Antibody mutations against a Halomonas GIY-YIG domain-containing protein

The starting design is an antibody Fv, modelled against several loops and a helical stretch of a GIY-YIG domain-containing protein from Halomonas.

Target sequence: MSDQILSLKLLGYWTDEQLGEIPDVSGIFCVYAGTAAAEGEPGIERLLYIGESGDVRQRIRHHELRDKWINRLEAGETLCYSVAAATYVYRERLEAALVHVHKPPVNQDYIDRFPFDKTEMHLRGRTDKLMSQFIVERLD

Starting design: VH: QVQLVQSGAEVKKPGASVKVSCKASGYTFTDRHMHWVRQAPGQGLEWMGYIIPRGGITKYNEKFKGKATMTSDTSASTAYMELSSLRSDDTAVYYCARALGETHIFDYWGQGTTVTVSS VL: DIVMTQSPSTLSASVGDRVTITCKASQSINNNLAWYQQKPGKAPKLLISDASTLHSGVPSRFSGSGSGTEFTLTISSLQPDDFATYFCQQMHDRPLTFGQGTKLEIK

Folding the sequences together gives this model.
Amino acid sequence: MSDQILSLKLLGYWTDEQLGEIPDVSGIFCVYAGTAAAEGEPGIERLLYIGESGDVRQRIRHHELRDKWINRLEAGETLCYSVAAATYVYRERLEAALVHVHKPPVNQDYIDRFPFDKTEMHLRGRTDKLMSQFIVERLD
Amino acid sequence: QVQLVQSGAEVKKPGASVKVSCKASGYTFTDRHMHWVRQAPGQGLEWMGYIIPRGGITKYNEKFKGKATMTSDTSASTAYMELSSLRSDDTAVYYCARALGETHIFDYWGQGTTVTVSS
Amino acid sequence: DIVMTQSPSTLSASVGDRVTITCKASQSINNNLAWYQQKPGKAPKLLISDASTLHSGVPSRFSGSGSGTEFTLTISSLQPDDFATYFCQQMHDRPLTFGQGTKLEIK
Repeated sequence: MSDQILSLKLLGYWTDEQLGEIPDVSGIFCVYAGTAAAEGEPGIERLLYIGESGDVRQRIRHHELRDKWINRLEAGETLCYSVAAATYVYRERLEAALVHVHKPPVNQDYIDRFPFDKTEMHLRGRTDKLMSQFIVERLD
Repeated sequence: QVQLVQSGAEVKKPGASVKVSCKASGYTFTDRHMHWVRQAPGQGLEWMGYIIPRGGITKYNEKFKGKATMTSDTSASTAYMELSSLRSDDTAVYYCARALGETHIFDYWGQGTTVTVSS
Repeated sequence: DIVMTQSPSTLSASVGDRVTITCKASQSINNNLAWYQQKPGKAPKLLISDASTLHSGVPSRFSGSGSGTEFTLTISSLQPDDFATYFCQQMHDRPLTFGQGTKLEIK
């Protein structure tokens, strides 16, 4: 492993009703509590979970933690999503960096550990609940 | 010269447990994921999971959750896999395999450890 | 789970033959595929990564091709050392999965 500068473009947001419109790419997905709007984009309230998959839409649809995501919703809220394409080479490292820094309430891995070399992250696009630039140091 | 040396063959009775070791040399042990793969007699290969030696983070194939426990000792450059509540269909050769860089491709394999479960 | 299906299960061939082994994925895995060679009583050996990248020290008569759902391993001129079992493996998503294997036998 070596020090890396990595970039992500976050696409979104989709409500759970719009799940079929999510690109089914290799990469990162983020799960939020949000509010649907009659017109326009959903309002994003809180980050709940960050994950990775070779097929993010299929992963979101069938995720074993969906009940835990739903249990974090307040009255009037729905699940909302963003995704970013990434190659399989960096998906785990990208997930780890994002989870370690943001500490989403449903994530359990990487909270107190970052097992990769120094990683500098640059995020663009839909980053309302994410830090757009940060550095994560190895932490064993 | 990367080398993975596994512990010797084991014969166990049903209900017992076994702990297989995999000692790494020729590279920095904490730089690579360590995977475990099994091969039942006359069968193909089956991925069991991996450990990230830095911090001991594990990812299991769901099929082996509760059966396999993967650990490591970074001071000894050694990965371990423990199998619990052994059954006859746990009879297989168990390999440790090193990840190539940050991929899930296996560039070096241990010689394999035969575990035989019989009454 | 992503199912990897190899064909044929057994292949008989002579030294000097060109052989092709096929691996089919149950969904697109892009180029996230590796090929391994395994001889009896031995651990598998990496031949090809990323569908087509020849691993260091592997003879140039081995080549890999394909993307998406269909992949091939080709041995351009079979040598005595090539009689073995060959496995494909996807690394697109967990659980990682292997093909059932193709046994290459001397005719």

Numbering is sequential along each chain and follows no antibody scheme. The second heavy-chain binding loop lies over target Tyr110 and Pro115, the third light-chain loop meets target Glu52 through Asp55, and both chains touch target Tyr88 and Glu92. All structures and changes in binding described here are computed, and none is measured. Each round tests a mutation on the incumbent, the best design so far.

1. What does light-chain p.Asn32Asp do, where the asparagine rests against target Tyr88?

Prediction: The variant ranks higher and becomes the incumbent. Aspartate keeps the same contact with Tyr88, adding a negative charge with little change in shape. The contacts do not explain the gain.

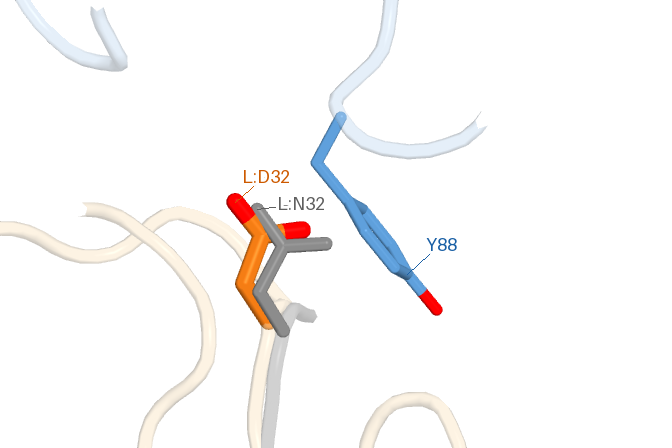
Light-chain p.Asn32Asp is shown with the old side chain in gray, the new one in orange and target Tyr88 in blue. Each close-up shows one of several predicted models, with close polar atoms joined by dashes; the text follows the consensus of the predictions, so the two can differ.

2. Light-chain Asp50 touches and hydrogen-bonds to target Tyr88, so how does p.Asp50Ser fare?

Prediction: It ranks higher and is carried forward. Serine retains the hydrogen bond, so a small, neutral partner may suit this tyrosine better. Shifts elsewhere could also contribute: heavy-chain Ile105 now meets Tyr88 and heavy-chain His33 reaches target Glu92 and Phe116, while heavy-chain His104 and light-chain Arg94 lose their bonds to Glu92.

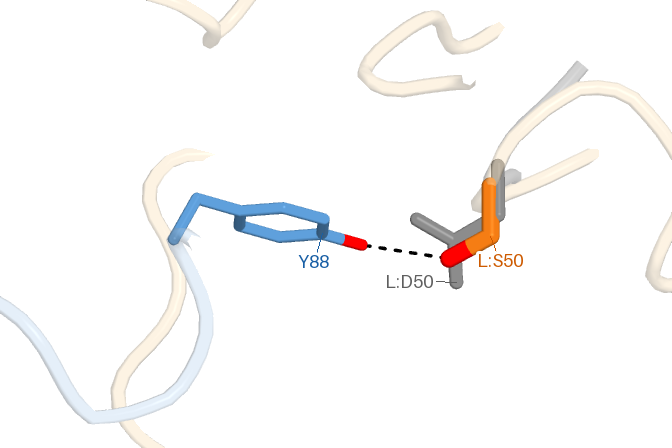
Light-chain p.Asp50Ser appears beside target Tyr88.

3. What follows from heavy-chain p.Ile57Leu, where isoleucine lies against target Tyr110 and Pro115?

Prediction: Leucine ranks lower, and the incumbent stays. It touches target Asp109 and Tyr110 but leaves Pro115, as does the packing of heavy-chain Arg54. Since the two side chains are equal in size, branching probably decides the fit against the proline ring.

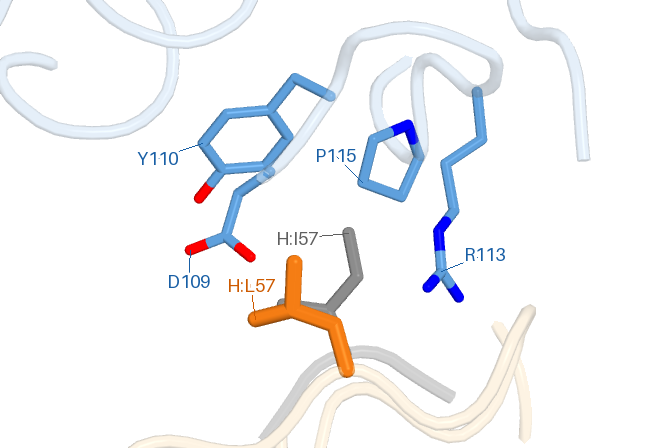
Heavy-chain p.Ile57Leu is drawn with target Asp109, Tyr110, Arg113 and Pro115.

4. What about heavy-chain p.Ile57Val, at that same contact with target Tyr110 and Pro115?

Prediction: This design ranks far lower and is set aside. Valine also trades Pro115 for target Asp109, and heavy-chain contacts with target Tyr88, Tyr90 and Phe116 drop away. Both replacements suggest that the site needs isoleucine's combination of length and shape.

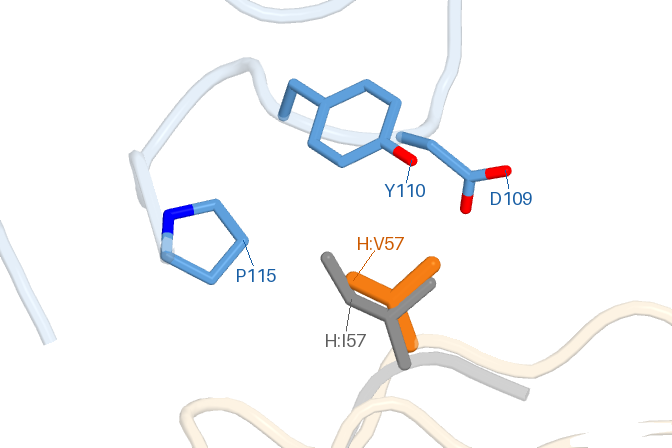
Heavy-chain p.Ile57Val is shown with target Asp109, Tyr110 and Pro115.

5. Heavy-chain Arg54 forms a salt bridge with target Asp117, hydrogen-bonds to the target Pro115 backbone, and touches target Arg138 and Asp140. What does p.Arg54Asn change?

Prediction: The mutation ranks far lower, so arginine remains. The shorter asparagine engages only Asp140, through packing and a hydrogen bond. Losing the salt bridge and the reach to Pro115 likely outweighs any relief from repulsion by Arg138.

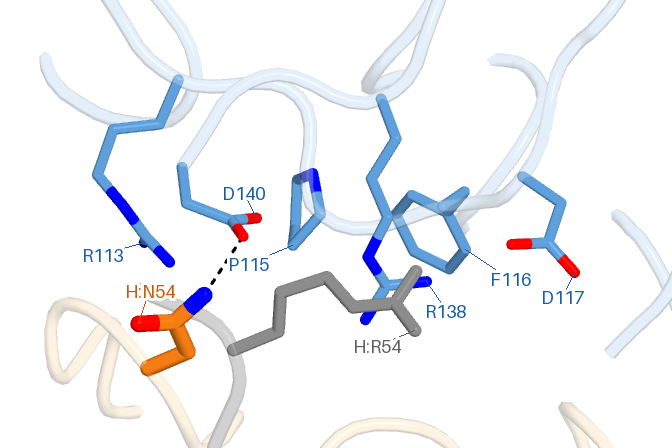
Heavy-chain p.Arg54Asn appears with target residues including Pro115, Asp117, Arg138 and Asp140.

6. How does light-chain p.Ser50Thr compare, given serine's hydrogen bond to target Tyr88?

Prediction: Threonine ranks far lower, and serine stays. The new residue presses against Tyr88 without the hydrogen bond, and heavy-chain Ile105 loses contact with that tyrosine. The extra methyl group may disturb a bonding geometry that both serine and aspartate can reach.

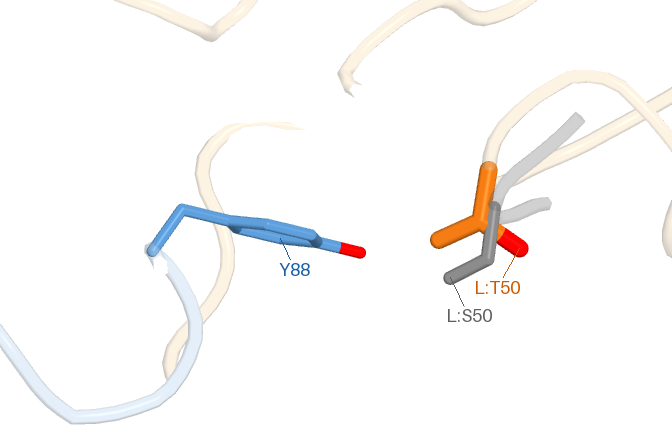
Light-chain p.Ser50Thr is drawn beside target Tyr88.

7. What happens with light-chain p.Met91Ile, where methionine leans on target Tyr88?

Prediction: The two designs rank about level, and the incumbent is retained. Isoleucine also contacts Tyr88, suggesting that this position accepts more than one hydrophobic shape.

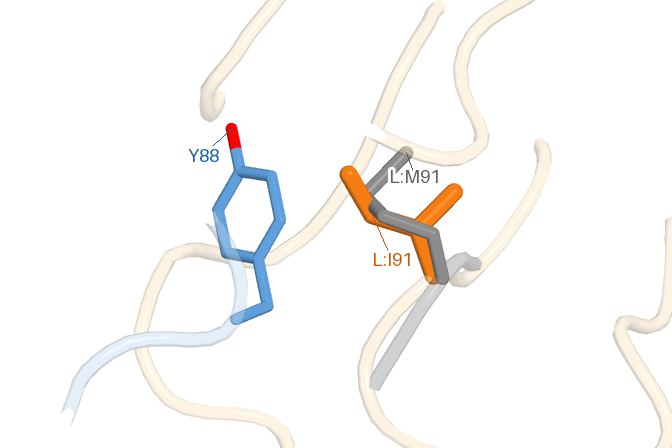
Light-chain p.Met91Ile is shown with target Tyr88.

8. Heavy-chain Glu102 touches target Met1 and Tyr90 and forms a salt bridge with target Arg93. Where does p.Glu102Gln place?

Prediction: It ranks far lower and is dropped. The model cannot place the complex reliably, so the new contacts are unknown. Glutamine is similar in size but neutral, which points to the charge pairing with Arg93 as the likely loss.

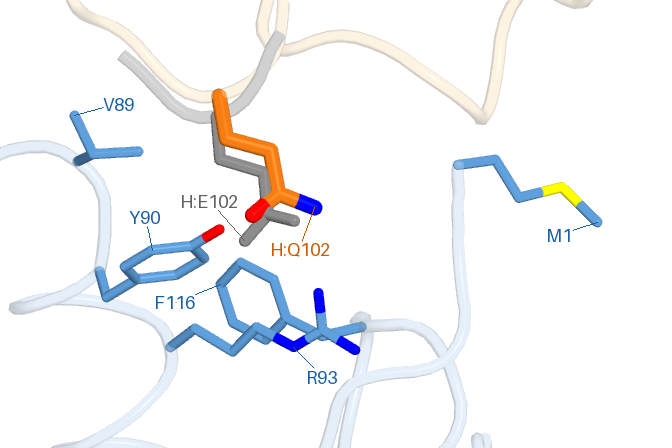
Heavy-chain p.Glu102Gln appears with target residues including Met1, Tyr90 and Arg93.

9. What is the effect of heavy-chain p.Gly55Glu, where the glycine backbone hydrogen-bonds to target Arg113?

Prediction: The result ranks far lower, leaving glycine in place. No dependable binding arrangement emerges. Although glutamate could in principle pair with arginine, this loop may need glycine's backbone freedom or lack room for a side chain.

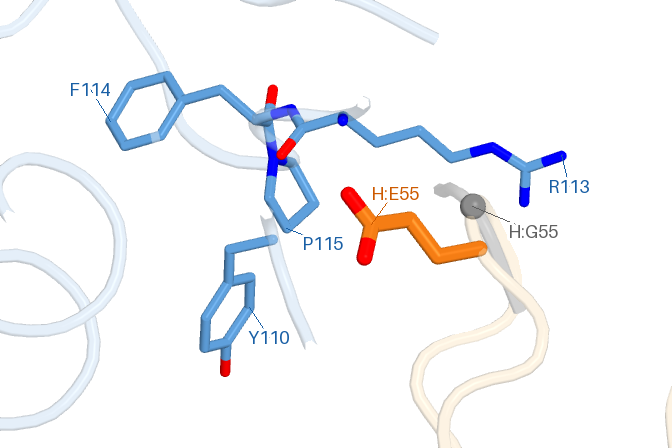
Heavy-chain p.Gly55Glu is drawn with target Tyr110, Arg113, Phe114 and Pro115.

10. Light-chain Asn30 only grazes target Ser26, so what comes of p.Asn30Leu?

Prediction: With leucine the design ranks higher and takes over as incumbent. Contact with Ser26 remains marginal, so the interface offers no clear reason for the improvement.

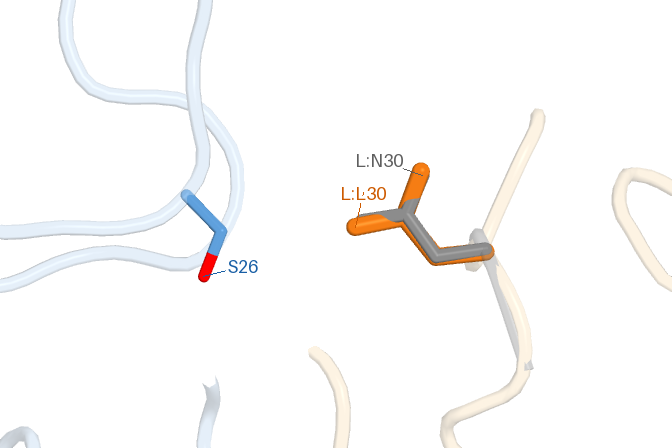
Light-chain p.Asn30Leu is shown near target Ser26.

11. How does heavy-chain p.Ile105Thr fare, where isoleucine sits against target Tyr88?

Prediction: Threonine ranks far lower and is not kept. It makes no lasting target contact, and heavy-chain Tyr50 and Glu102 lose packing against target Glu92 and Arg93, respectively, although other bonds to Glu92 return. A smaller, polar side chain probably cannot replace isoleucine's hydrophobic support for the tyrosine ring.

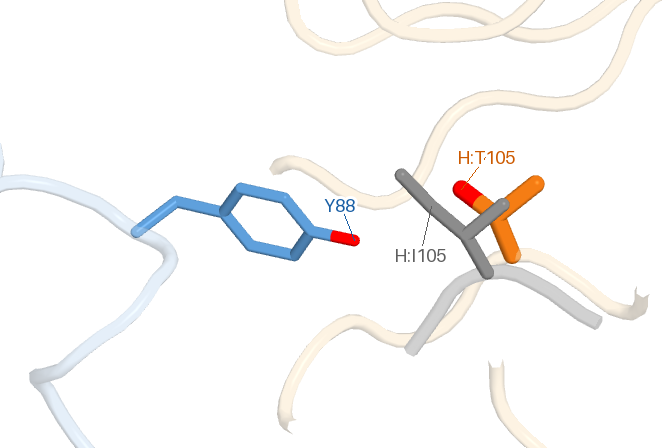
Heavy-chain p.Ile105Thr appears with target Tyr88.

12. Light-chain Asp93 hydrogen-bonds to target Ser53, touches target Gly54 and lies near target Asp55. What does p.Asp93Asn do?

Prediction: Asparagine ranks higher, giving a new incumbent. It keeps the bond to Ser53 and adds hydrogen bonds to Asp55 and the Gly54 backbone. The neutral amide likely helps by replacing repulsion between two acids with a hydrogen-bond donor.

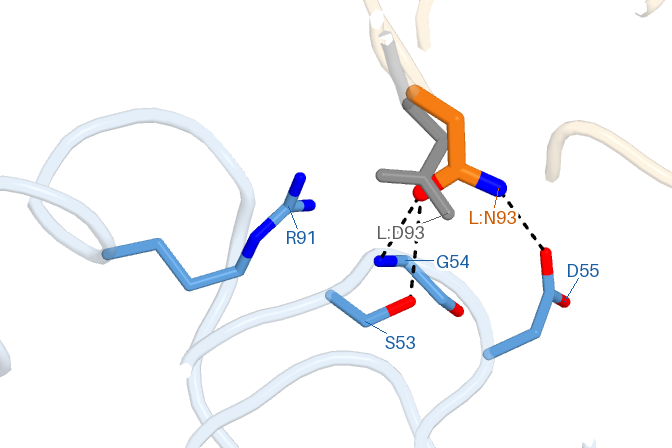
Light-chain p.Asp93Asn is drawn with target Ser53, Gly54, Asp55 and Arg91.

13. What follows from heavy-chain p.Gly56Gln, where glycine just brushes target Arg113?

Prediction: The ranking is essentially unchanged, and the incumbent stands. Glutamine finds no consistent partner on the target, which may be why it makes little difference.

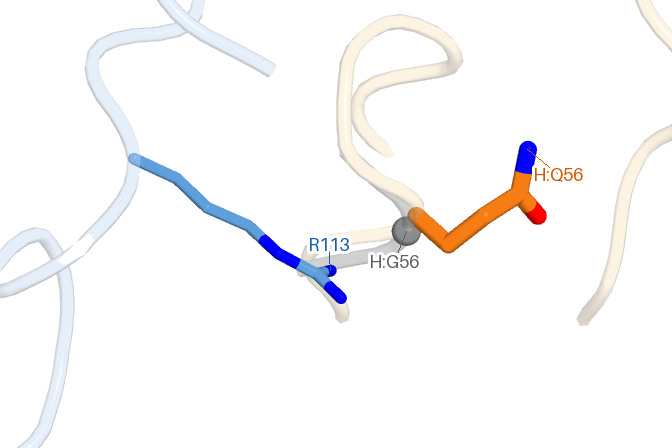
Heavy-chain p.Gly56Gln is shown with target Arg113.

14. How does light-chain p.Met91Glu compare, at methionine's contact with target Tyr88?

Prediction: Glutamate ranks far lower, so methionine stays. The modelled complex is too uncertain to read contacts from. Because isoleucine is tolerated here, the likely cost is putting a charge into a hydrophobic contact.

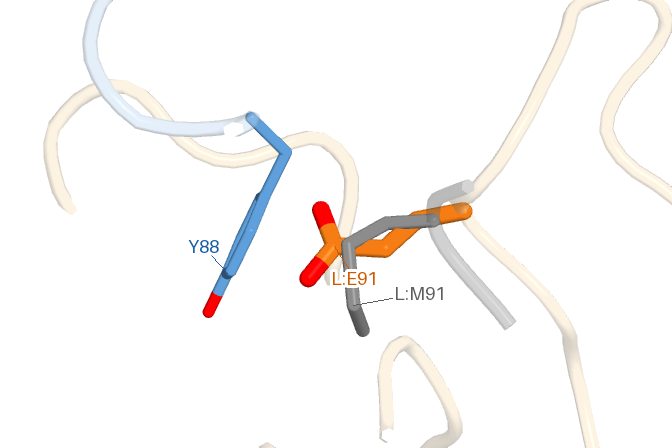
Light-chain p.Met91Glu appears with target Tyr88.

The best design overall carries light-chain p.Asn30Leu + p.Asn32Asp + p.Asp50Ser + p.Asp93Asn. It ranks far higher than the starting design in predicted binding, and its interface is modelled with confidence.

Final design: VH: QVQLVQSGAEVKKPGASVKVSCKASGYTFTDRHMHWVRQAPGQGLEWMGYIIPRGGITKYNEKFKGKATMTSDTSASTAYMELSSLRSDDTAVYYCARALGETHIFDYWGQGTTVTVSS VL: DIVMTQSPSTLSASVGDRVTITCKASQSILNDLAWYQQKPGKAPKLLISSASTLHSGVPSRFSGSGSGTEFTLTISSLQPDDFATYFCQQMHNRPLTFGQGTKLEIK

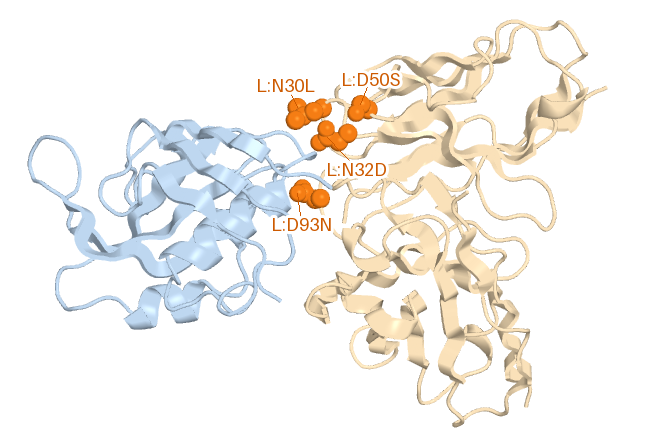
The whole final complex shows the target in pale blue and the binder in pale orange, with side chains that differ from the start as orange spheres.

What does this target want from a binder? Around target Tyr88, the predictions favor hydrophobic support from heavy-chain Ile105 and from methionine or isoleucine at light-chain position 91, plus a small hydrogen-bonding partner in light-chain Ser50. Beside target Asp55, they prefer the neutral donor light-chain Asn93. Light-chain Asp32 and Leu30 are also favored, for unclear reasons.

On the heavy chain, the predictions favor keeping Arg54 opposite target Asp117, Glu102 opposite target Arg93, Gly55 beside target Arg113, and Ile57 against target Tyr110 and Pro115. They argue against neutralizing those salt bridges, putting glutamate at heavy-chain position 55 or light-chain position 91, and assuming that similar side chains are interchangeable at heavy-chain position 57 or light-chain position 50.